Antibody design against a NIPSNAP family protein

The target is a NIPSNAP family protein from Oscillospiraceae.

Target sequence: MYELRIYHINPGKLDLVVQRFEQHTFHIFERLGIQVVDFWVDCSGDDTLYYIVKWADKAEMDEKWGLFVDDAEWKAAYADSEKDGETVHTIENHLMERLAGAPQNWA

Starting antibody Fv: VH: EVKLVESGGGLVKPGGSLKLSCAASGFNILQSEMSWVRQTPEKRLEWVVSIDELGLQRYLDSVKGRFTVSRDNARNILYLQMTSLRSEDTAMYFCARLPINPNGENGDPSVWGAGTSVTVSS VL: DVLMTQTPLSLPVSLGDQASISCRSSQTLLLSKGNTYLDWFLQKPGQSPKLLIYKASNRYSGVPDRFSGSGSGTDFTLKISRVEAEDLGVYYCFQDYESPYTFGGGTKLEIK

This is the structural model for those sequences.
């Protein structure tokens, strides 16, 4: 249903990753129909980016991530951001369901 | 349940080519960083190549330009195309979920295949 | 490249002994968030490597508590508090801090 993604970013690379999201990744998500709940950066000074994706099911998730990694705009943007060293060290993902009866505070 | 199965190893002459396959089950290889690791006859372990969740490919310098990692997302298969093979490429080749990530769909289990043998000899 | 130096190359022990294996990296493996990207594997004869310890000190699921990892920065230790026969094999440290990812040369744990 929902996927929490956590990007552990290499030192000094947070702004590059944020810029890549703002200039490319958010637009690509819209074009591919990848519905994001929201994006956050860590408040404690750790170089960490968080976002949550809503999926109909695992089949949509697998299909859409496949389309994303093969997308020509993504490949070009990623190659550009990586030209001076790796930006993202580790990605965590956690599959989640909403608690039964929890109010939905976003659309 | 989570399993990796390599195939495609064999005996080849120097300068030859070989394509290894790694069939994954129990998890989606797109959601993991996947690696090929080789073990030499002297039992040394050497990471060779990886492809991550965002599509970044990383290569050991000695194999750059000769080896190509790829995947078939629909079939959940990781490949290693090897060309211009040298005697020092002789090893057991493992497919593995590496680097270690302590999370993921199934708690990010550590998994290695049993390996496929590659021998480069005249 | 990160060079991983592992000592000793061979460690003969009696069952019930404590064993200690050292791994040293040529640079820090500590990322700014406090994670240390050093792992330990055990390869038993005829098997693929199996994860024991990740991020320097975390035991992987199902690994007995007689195994412990410690260290930070560049110096790391794997300890086995009481060696059992099932612990025999070759131990490898591995850094996944930066590519190319690298293994130590291995330590063979064997009975005297």
């Amino acid at each position: 249903m929902y996927e929490l993604r956590i990007y552990h970013i290499n030192p000094g690379k947070l702004d590059l990753v944020v810029q890549r999201f703002e200039q490319h990744t958010f637009h690509i998500f819209e074009r591919l129909g990848i519905q994001v709940v929201d994006f956050w950066v860590d408040c404690s000074g750790d170089d960490t980016l968080y976002y949550i994706v809503k999926w109909a099911d695992k089949a949509e998730m697998d299909e859409k991530w496949g389309l994303f990694v093969d997308d020509a705009e993504w490949k070009a943007a990623y190659a550009d951001s990586e030209k001076d060293g790796e930006t993202v060290h580790t990605i965590e993902n956690h599959l989640m369901e909403r608690l039964a009866g929890a109010p939905q505070n976003w659309a | 349940e989570v399993k990796l199965v390599e195939s495609g190893g064999g005996l080849v002459k120097p300068g030859g080519s070989l394509k290894l396959s790694c069939a994954a089950s129990g998890f989606n290889i797109l959601q993991s960083e996947m690696s090929w690791v080789r073990q030499t006859p002297e039992k040394r372990l050497e990471w060779v190549v990886s492809i991550d969740e965002l599509g970044l490919q990383r290569y050991l310098d000695s194999v750059k330009g000769r080896f190509t990692v790829s995947r078939d997302n629909a079939r959940n298969i990781l490949y290693l195309q090897m060309t211009s093979l040298r005697s020092e490429d002789t090893a057991m080749y493992f497919c593995a979920r590496l680097p270690i990530n302590p999370n993921g769909e199934n708690g990010d289990p550590s998994v290695w295949g049993a390996g496929t043998s590659v021998t480069v000899s005249s | 490249d990160v060079l991983m130096t592992q000592t000793p190359l061979s460690l003969p022990v009696s069952l019930g002994d404590q064993a200690s294996i050292s791994c040293r990296s040529s640079q820090t493996l500590l990322l700014s968030k406090g994670n240390t990207y050093l792992d330990w594997f055990l390869q038993k004869p005829g098997q693929s490597p199996k994860l024991l310890i990740y991020k320097a000190s975390n035991r992987y699921s199902g690994v007995p508590d007689r195994f412990s990892g410690s260290g930070s920065g560049t110096d790391f230790t794997l300890k086995i508090s009481r060696v059992e026969a099932e612990d025999l094999g070759v131990y490898y440290c591995f850094q996944d801090y930066e590519s190319p990812y690298t293994f130590g040369g291995g330590t063979k744990l064997e009975i005297k």

All structures and binding effects described here are computer predictions, not laboratory measurements. Numbering is sequential along each chain; HC and LC mark the antibody's heavy and light chains, and unmarked residues are the target's.

Design 1. What follows from E to V at HC position 105, K to Y at LC position 33 and S to R at LC position 99? In the starting baseline, HC E105 grazes N93, LC K33 rests against D46 and LC S99 hydrogen-bonds to E86. Result: The calculation is indifferent, so the baseline stays. LC R99 forms a salt bridge with E86, but LC Y33 only brushes D46 and HC V105 finds no steady partner. Gains and losses may cancel.

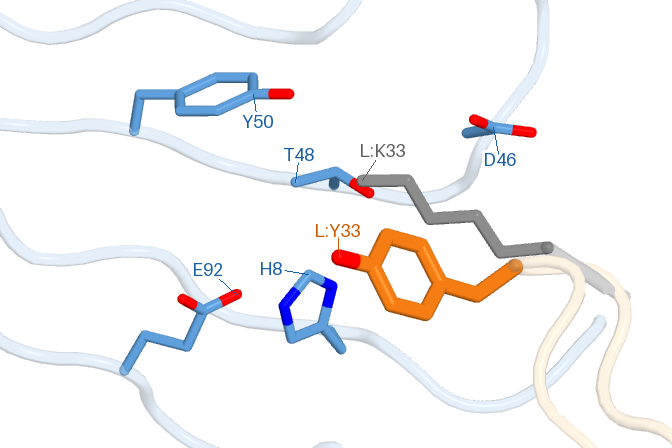
K to Y at LC position 33 near H8, D46 and Y50, with the old side chain gray, the new one orange and target residues blue. Throughout, dashed lines are the polar contacts of just the one model drawn; some don't hold up in repeat predictions, and the text doesn't count them.

Design 2. HC E53, in CDR-H2, lies against I91. How does E to Q at position 53 fare? Result: It is favored by the calculation and becomes the baseline. HC Q53 keeps that contact and adds a hydrogen bond to the I91 backbone, probably because an amide can donate one where a carboxylate cannot. LC Y37 also gains a hydrogen bond to T90, while LC S99 loses its bond to E86.

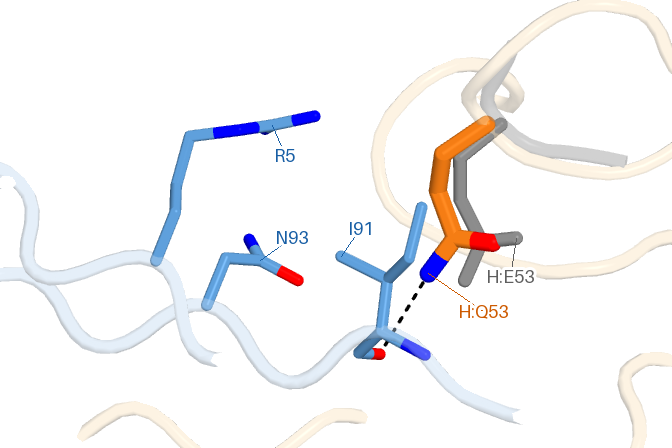
E to Q at HC position 53, with R5, I91 and N93.

Design 3. HC E105, in CDR-H3, now has no steady target contact. What does E to D at position 105 do? Result: The calculation has no real preference, and the baseline holds. The shorter acid also lacks a partner, so there is presumably little to gain or lose.

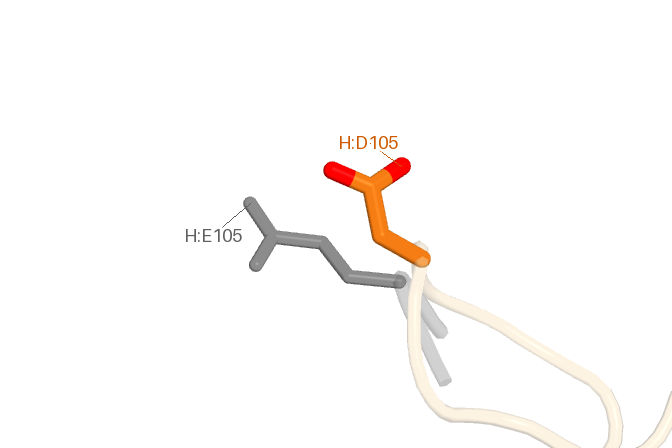
E to D at HC position 105, with no target residue close enough to draw.

Design 4. LC D96, in CDR-L3, makes a backbone hydrogen bond to H89. What about D to E at position 96? Result: The calculation rates it about level, leaving the baseline unchanged. The bond persists, likely because it does not depend on side-chain length.

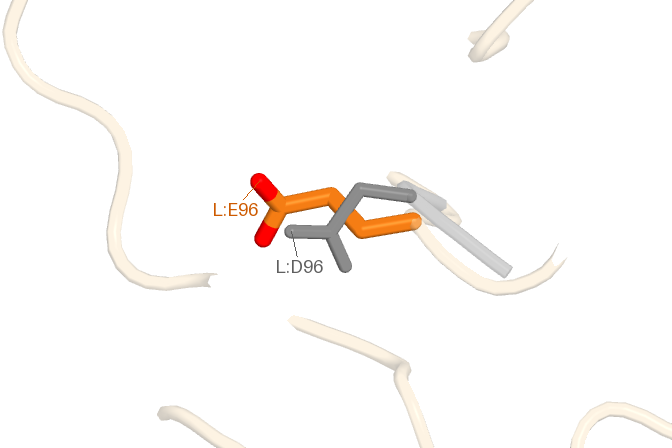
D to E at LC position 96, with no target residue near enough to show.

Design 5. HC L30, in CDR-H1, nestles against W65 and V69 on a target helix. What happens with L to R at position 30? Result: The replacement is disfavored by the calculation and dropped. HC R30 touches W65 and G66 and hydrogen-bonds to the D62 backbone, but leaves V69, and HC Q31 loses its hydrogen bond to N93. This nonpolar patch seems to suit leucine better than a long, charged side chain.

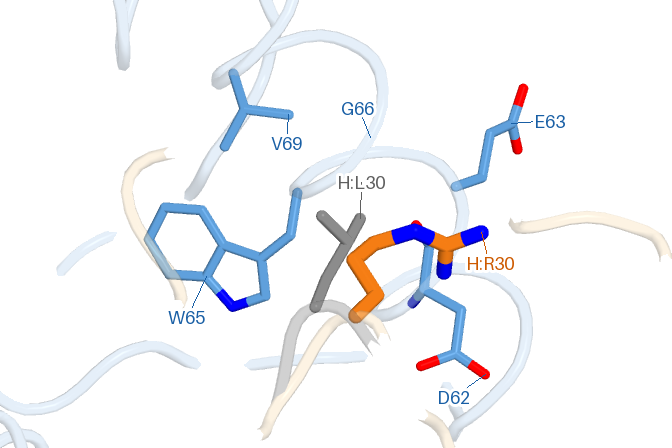
L to R at HC position 30, with D62, W65, G66 and V69.

Design 6. How do L to F at HC position 56, I to T at HC position 100 and L to P at LC position 31 fare together? HC L56 contacts Y78 and E86, HC I100 skims T90 and I91, and LC L31 meets P11 and H89. Result: The calculation disfavors the set, and the baseline stands. HC F56 adds E82 and HC T100 still skims T90, but LC P31 has no lasting contact. Losing that packing may matter, though no replacement is isolated.

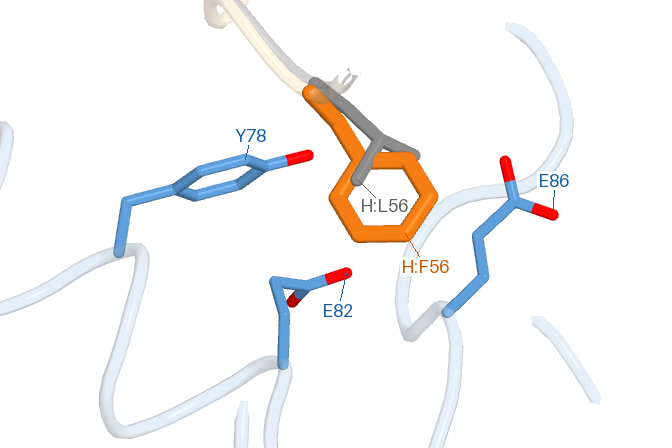
L to F at HC position 56, with Y78, E82 and E86.

Design 7. HC N28 touches and hydrogen-bonds to D62, HC N101 lies against E92, and LC L31 meets P11 and H89. What comes of N to H at HC position 28, N to D at HC position 101 and L to F at LC position 31? Result: Favored by the calculation, all three enter the baseline. HC H28 stays against D62 without the hydrogen bond, HC D101 has no steady contact, and LC F31 meets N10 and H89. HC E105 also reaches K58. An aromatic ring may suit the surface by H89, but the credit cannot be divided.

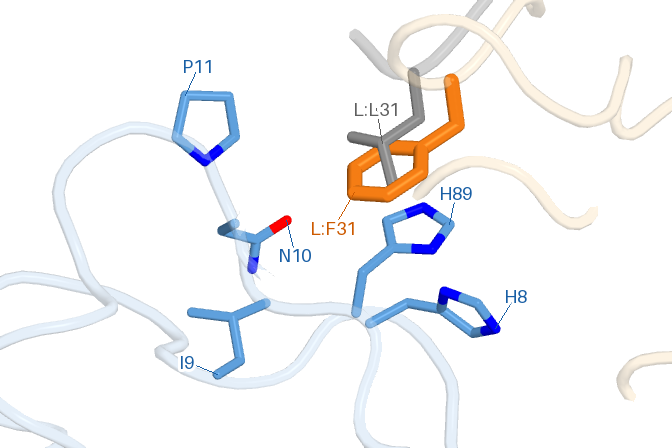
L to F at LC position 31, with H8, N10, P11 and H89.

Design 8. HC E105 now forms a salt bridge with K58. How does E to D at position 105 fare in this setting? Result: The calculation finds little difference, so the baseline remains. HC D105 loses K58, while HC P102 settles against T90 and E92. The bridge may be worth little, or the new packing may compensate.

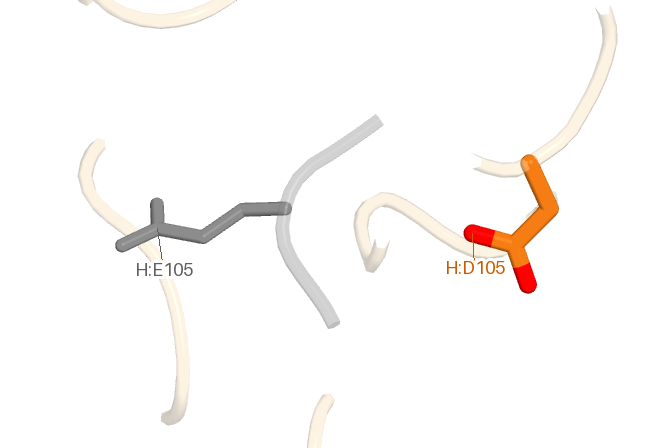
E to D at HC position 105, with the old binder laid onto the new pose and no target residue in drawing range.

Design 9. What is the effect of H to T at HC position 28, N to T at HC position 103 and S to T at LC position 99? HC H28 contacts D62, HC N103 hydrogen-bonds to E92 and H94, and LC S99 grazes E86. Result: This combination is disfavored by the calculation and set aside. LC T99 gains a hydrogen bond to E86, but HC T28 only brushes K58 and D62, and HC T103 touches E92 with neither hydrogen bond. The HC losses plausibly outweigh the gain.

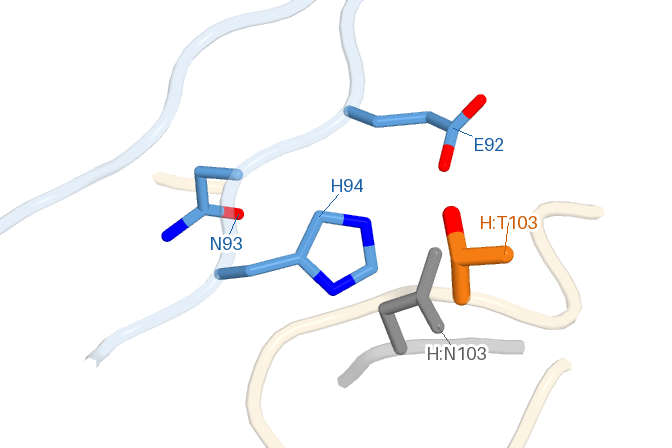
N to T at HC position 103, with E92, N93 and H94.

Design 10. LC Y97 makes a backbone hydrogen bond to H89. What does Y to F at position 97 change? Result: The calculation is neutral, and the baseline is kept. The bond survives, suggesting that the tyrosine hydroxyl contributes little.

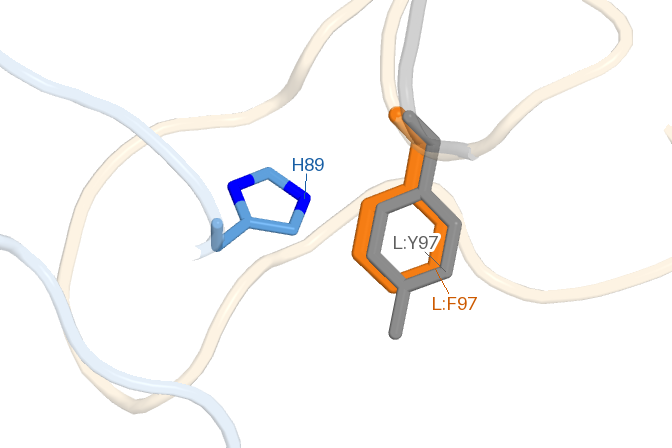
Y to F at LC position 97, with H89.

Design 11. HC L56 contacts Y78 and E86, HC N103 bonds to E92 and H94, and LC F31 meets N10 and H89. What follows from L to V at HC position 56, N to E at HC position 103 and F to S at LC position 31? Result: The calculation strongly disfavors them, and none is kept. HC V56 retains only Y78, HC E103 keeps just a backbone hydrogen bond to H94, and LC S31 loses steady contact. Repulsion from E92 and the missing ring could both contribute.

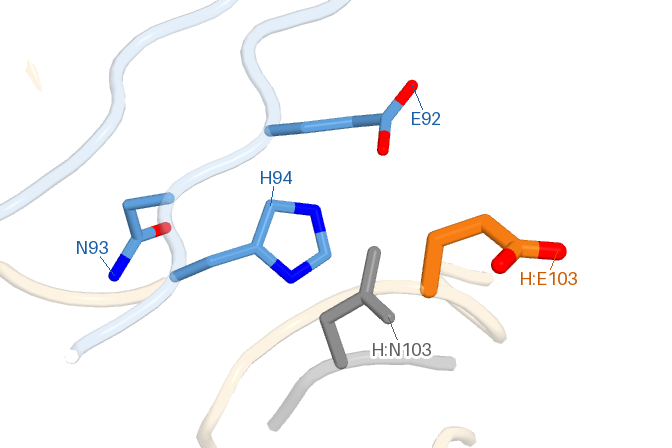
N to E at HC position 103, with E92, N93 and H94.

Design 12. HC Q53 sits against I91. How does Q to F at position 53 fare? Result: It is heavily disfavored by the calculation, so glutamine stays. HC F53 leaves I91 for R5, W65 and V69, and HC L54 loses touch with Y7. The ring cannot donate a hydrogen bond, and its bulk probably disturbs the loop's fit.

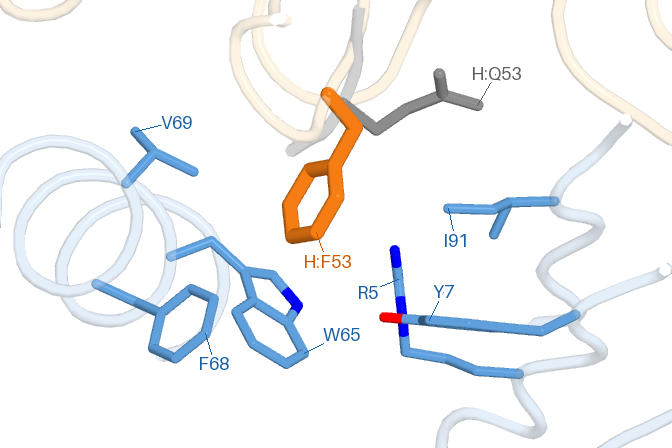
Q to F at HC position 53, with R5, W65, V69 and I91.

Design 13. What happens with L to E at HC position 54, N to S at HC position 103 and K to Y at LC position 33? HC L54 sits among Y7, W74, Y78 and I91, HC N103 bonds to E92 and H94, and LC K33 skims S44 and D46. Result: The calculation disfavors the trio, and the baseline holds. HC E54 keeps its neighbors, adding a hydrogen bond to Y7 and a salt bridge with R20. HC S103 loses both hydrogen bonds, and LC Y33 meets H8. Burying a charge among nonpolar groups may be costly, but the other replacements cloud the cause.

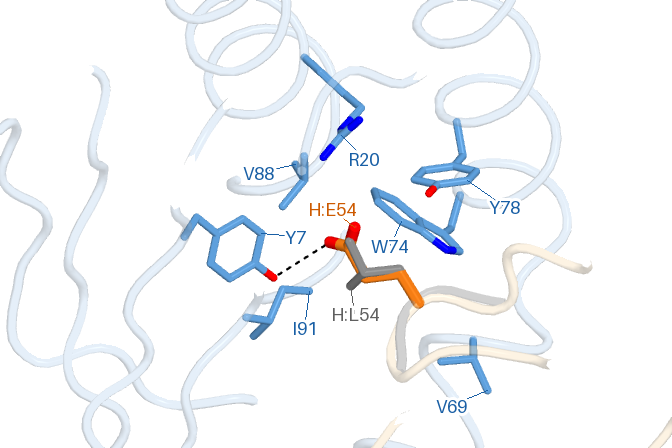
L to E at HC position 54, with Y7, R20, W74, Y78 and I91.

Design 14. HC H28 rests against D62. What about H to Y at position 28? Result: Tyrosine is strongly disfavored by the calculation and is not kept. It still touches D62, and only the framework contact from HC N73 to G66 disappears. The contacts do not explain so large a drop.

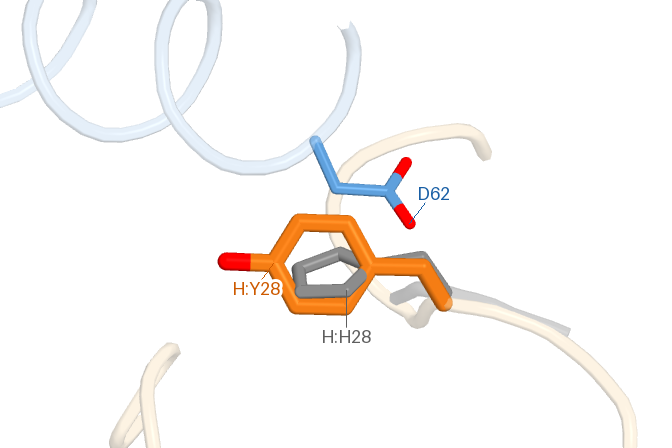
H to Y at HC position 28, with D62.

Design 15. HC L56 contacts Y78 and E86. What does L to G at position 56 do? Result: The calculation favors glycine, giving a new baseline. HC G56 only grazes Y78, while HC R58 settles against E86 and LC S99 regains its hydrogen bond there. Removing the side chain may free room around E86 or let the loop relax.

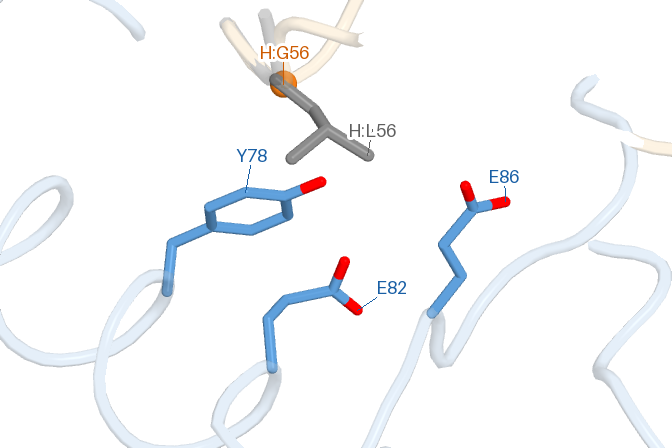
L to G at HC position 56, with Y78, E82 and E86.

Design 15 is the best overall, with a confidently modelled interface, and the calculation strongly favors it over the start. It carries HC H28, HC Q53, HC G56, HC D101 and LC F31.

Final sequence: VH: EVKLVESGGGLVKPGGSLKLSCAASGFHILQSEMSWVRQTPEKRLEWVVSIDQLGGQRYLDSVKGRFTVSRDNARNILYLQMTSLRSEDTAMYFCARLPIDPNGENGDPSVWGAGTSVTVSS VL: DVLMTQTPLSLPVSLGDQASISCRSSQTLLFSKGNTYLDWFLQKPGQSPKLLIYKASNRYSGVPDRFSGSGSGTDFTLKISRVEAEDLGVYYCFQDYESPYTFGGGTKLEIK

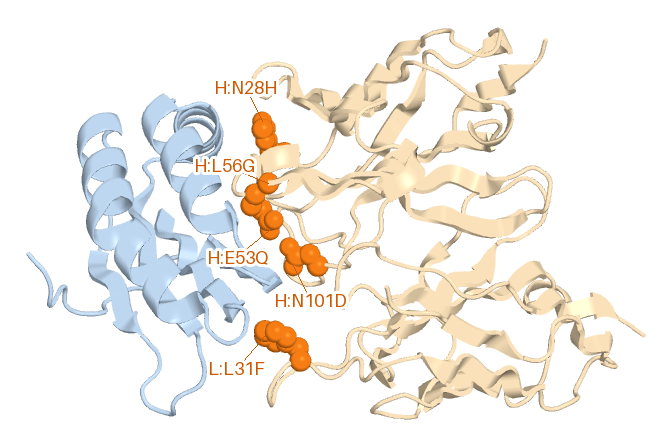
The final complex, with the target pale blue, the binder pale orange and side chains that differ from the start as orange spheres.

What does this target want from a binder? The predictions favor leucine at HC position 30 against W65 and V69, an amide at HC position 53 for the I91 backbone, and glycine at HC position 56, with HC R58 and LC S99 engaging E86. They prefer histidine to tyrosine at HC position 28 beside D62. Combined replacements suggest, less firmly, keeping HC L54 among W74, Y78 and I91, HC N103 by H94, and a large nonpolar side chain at LC position 31 against H89. LC Y37 and the backbone of LC Y97 also hold the strand at H89 and T90.

Conservative replacements at HC position 105 and LC positions 96 and 97 make little predicted difference. The predictions argue against arginine at HC position 30, phenylalanine at HC position 53 and, tentatively, acids at HC positions 54 and 103. An added salt bridge alone does not ensure stronger predicted binding.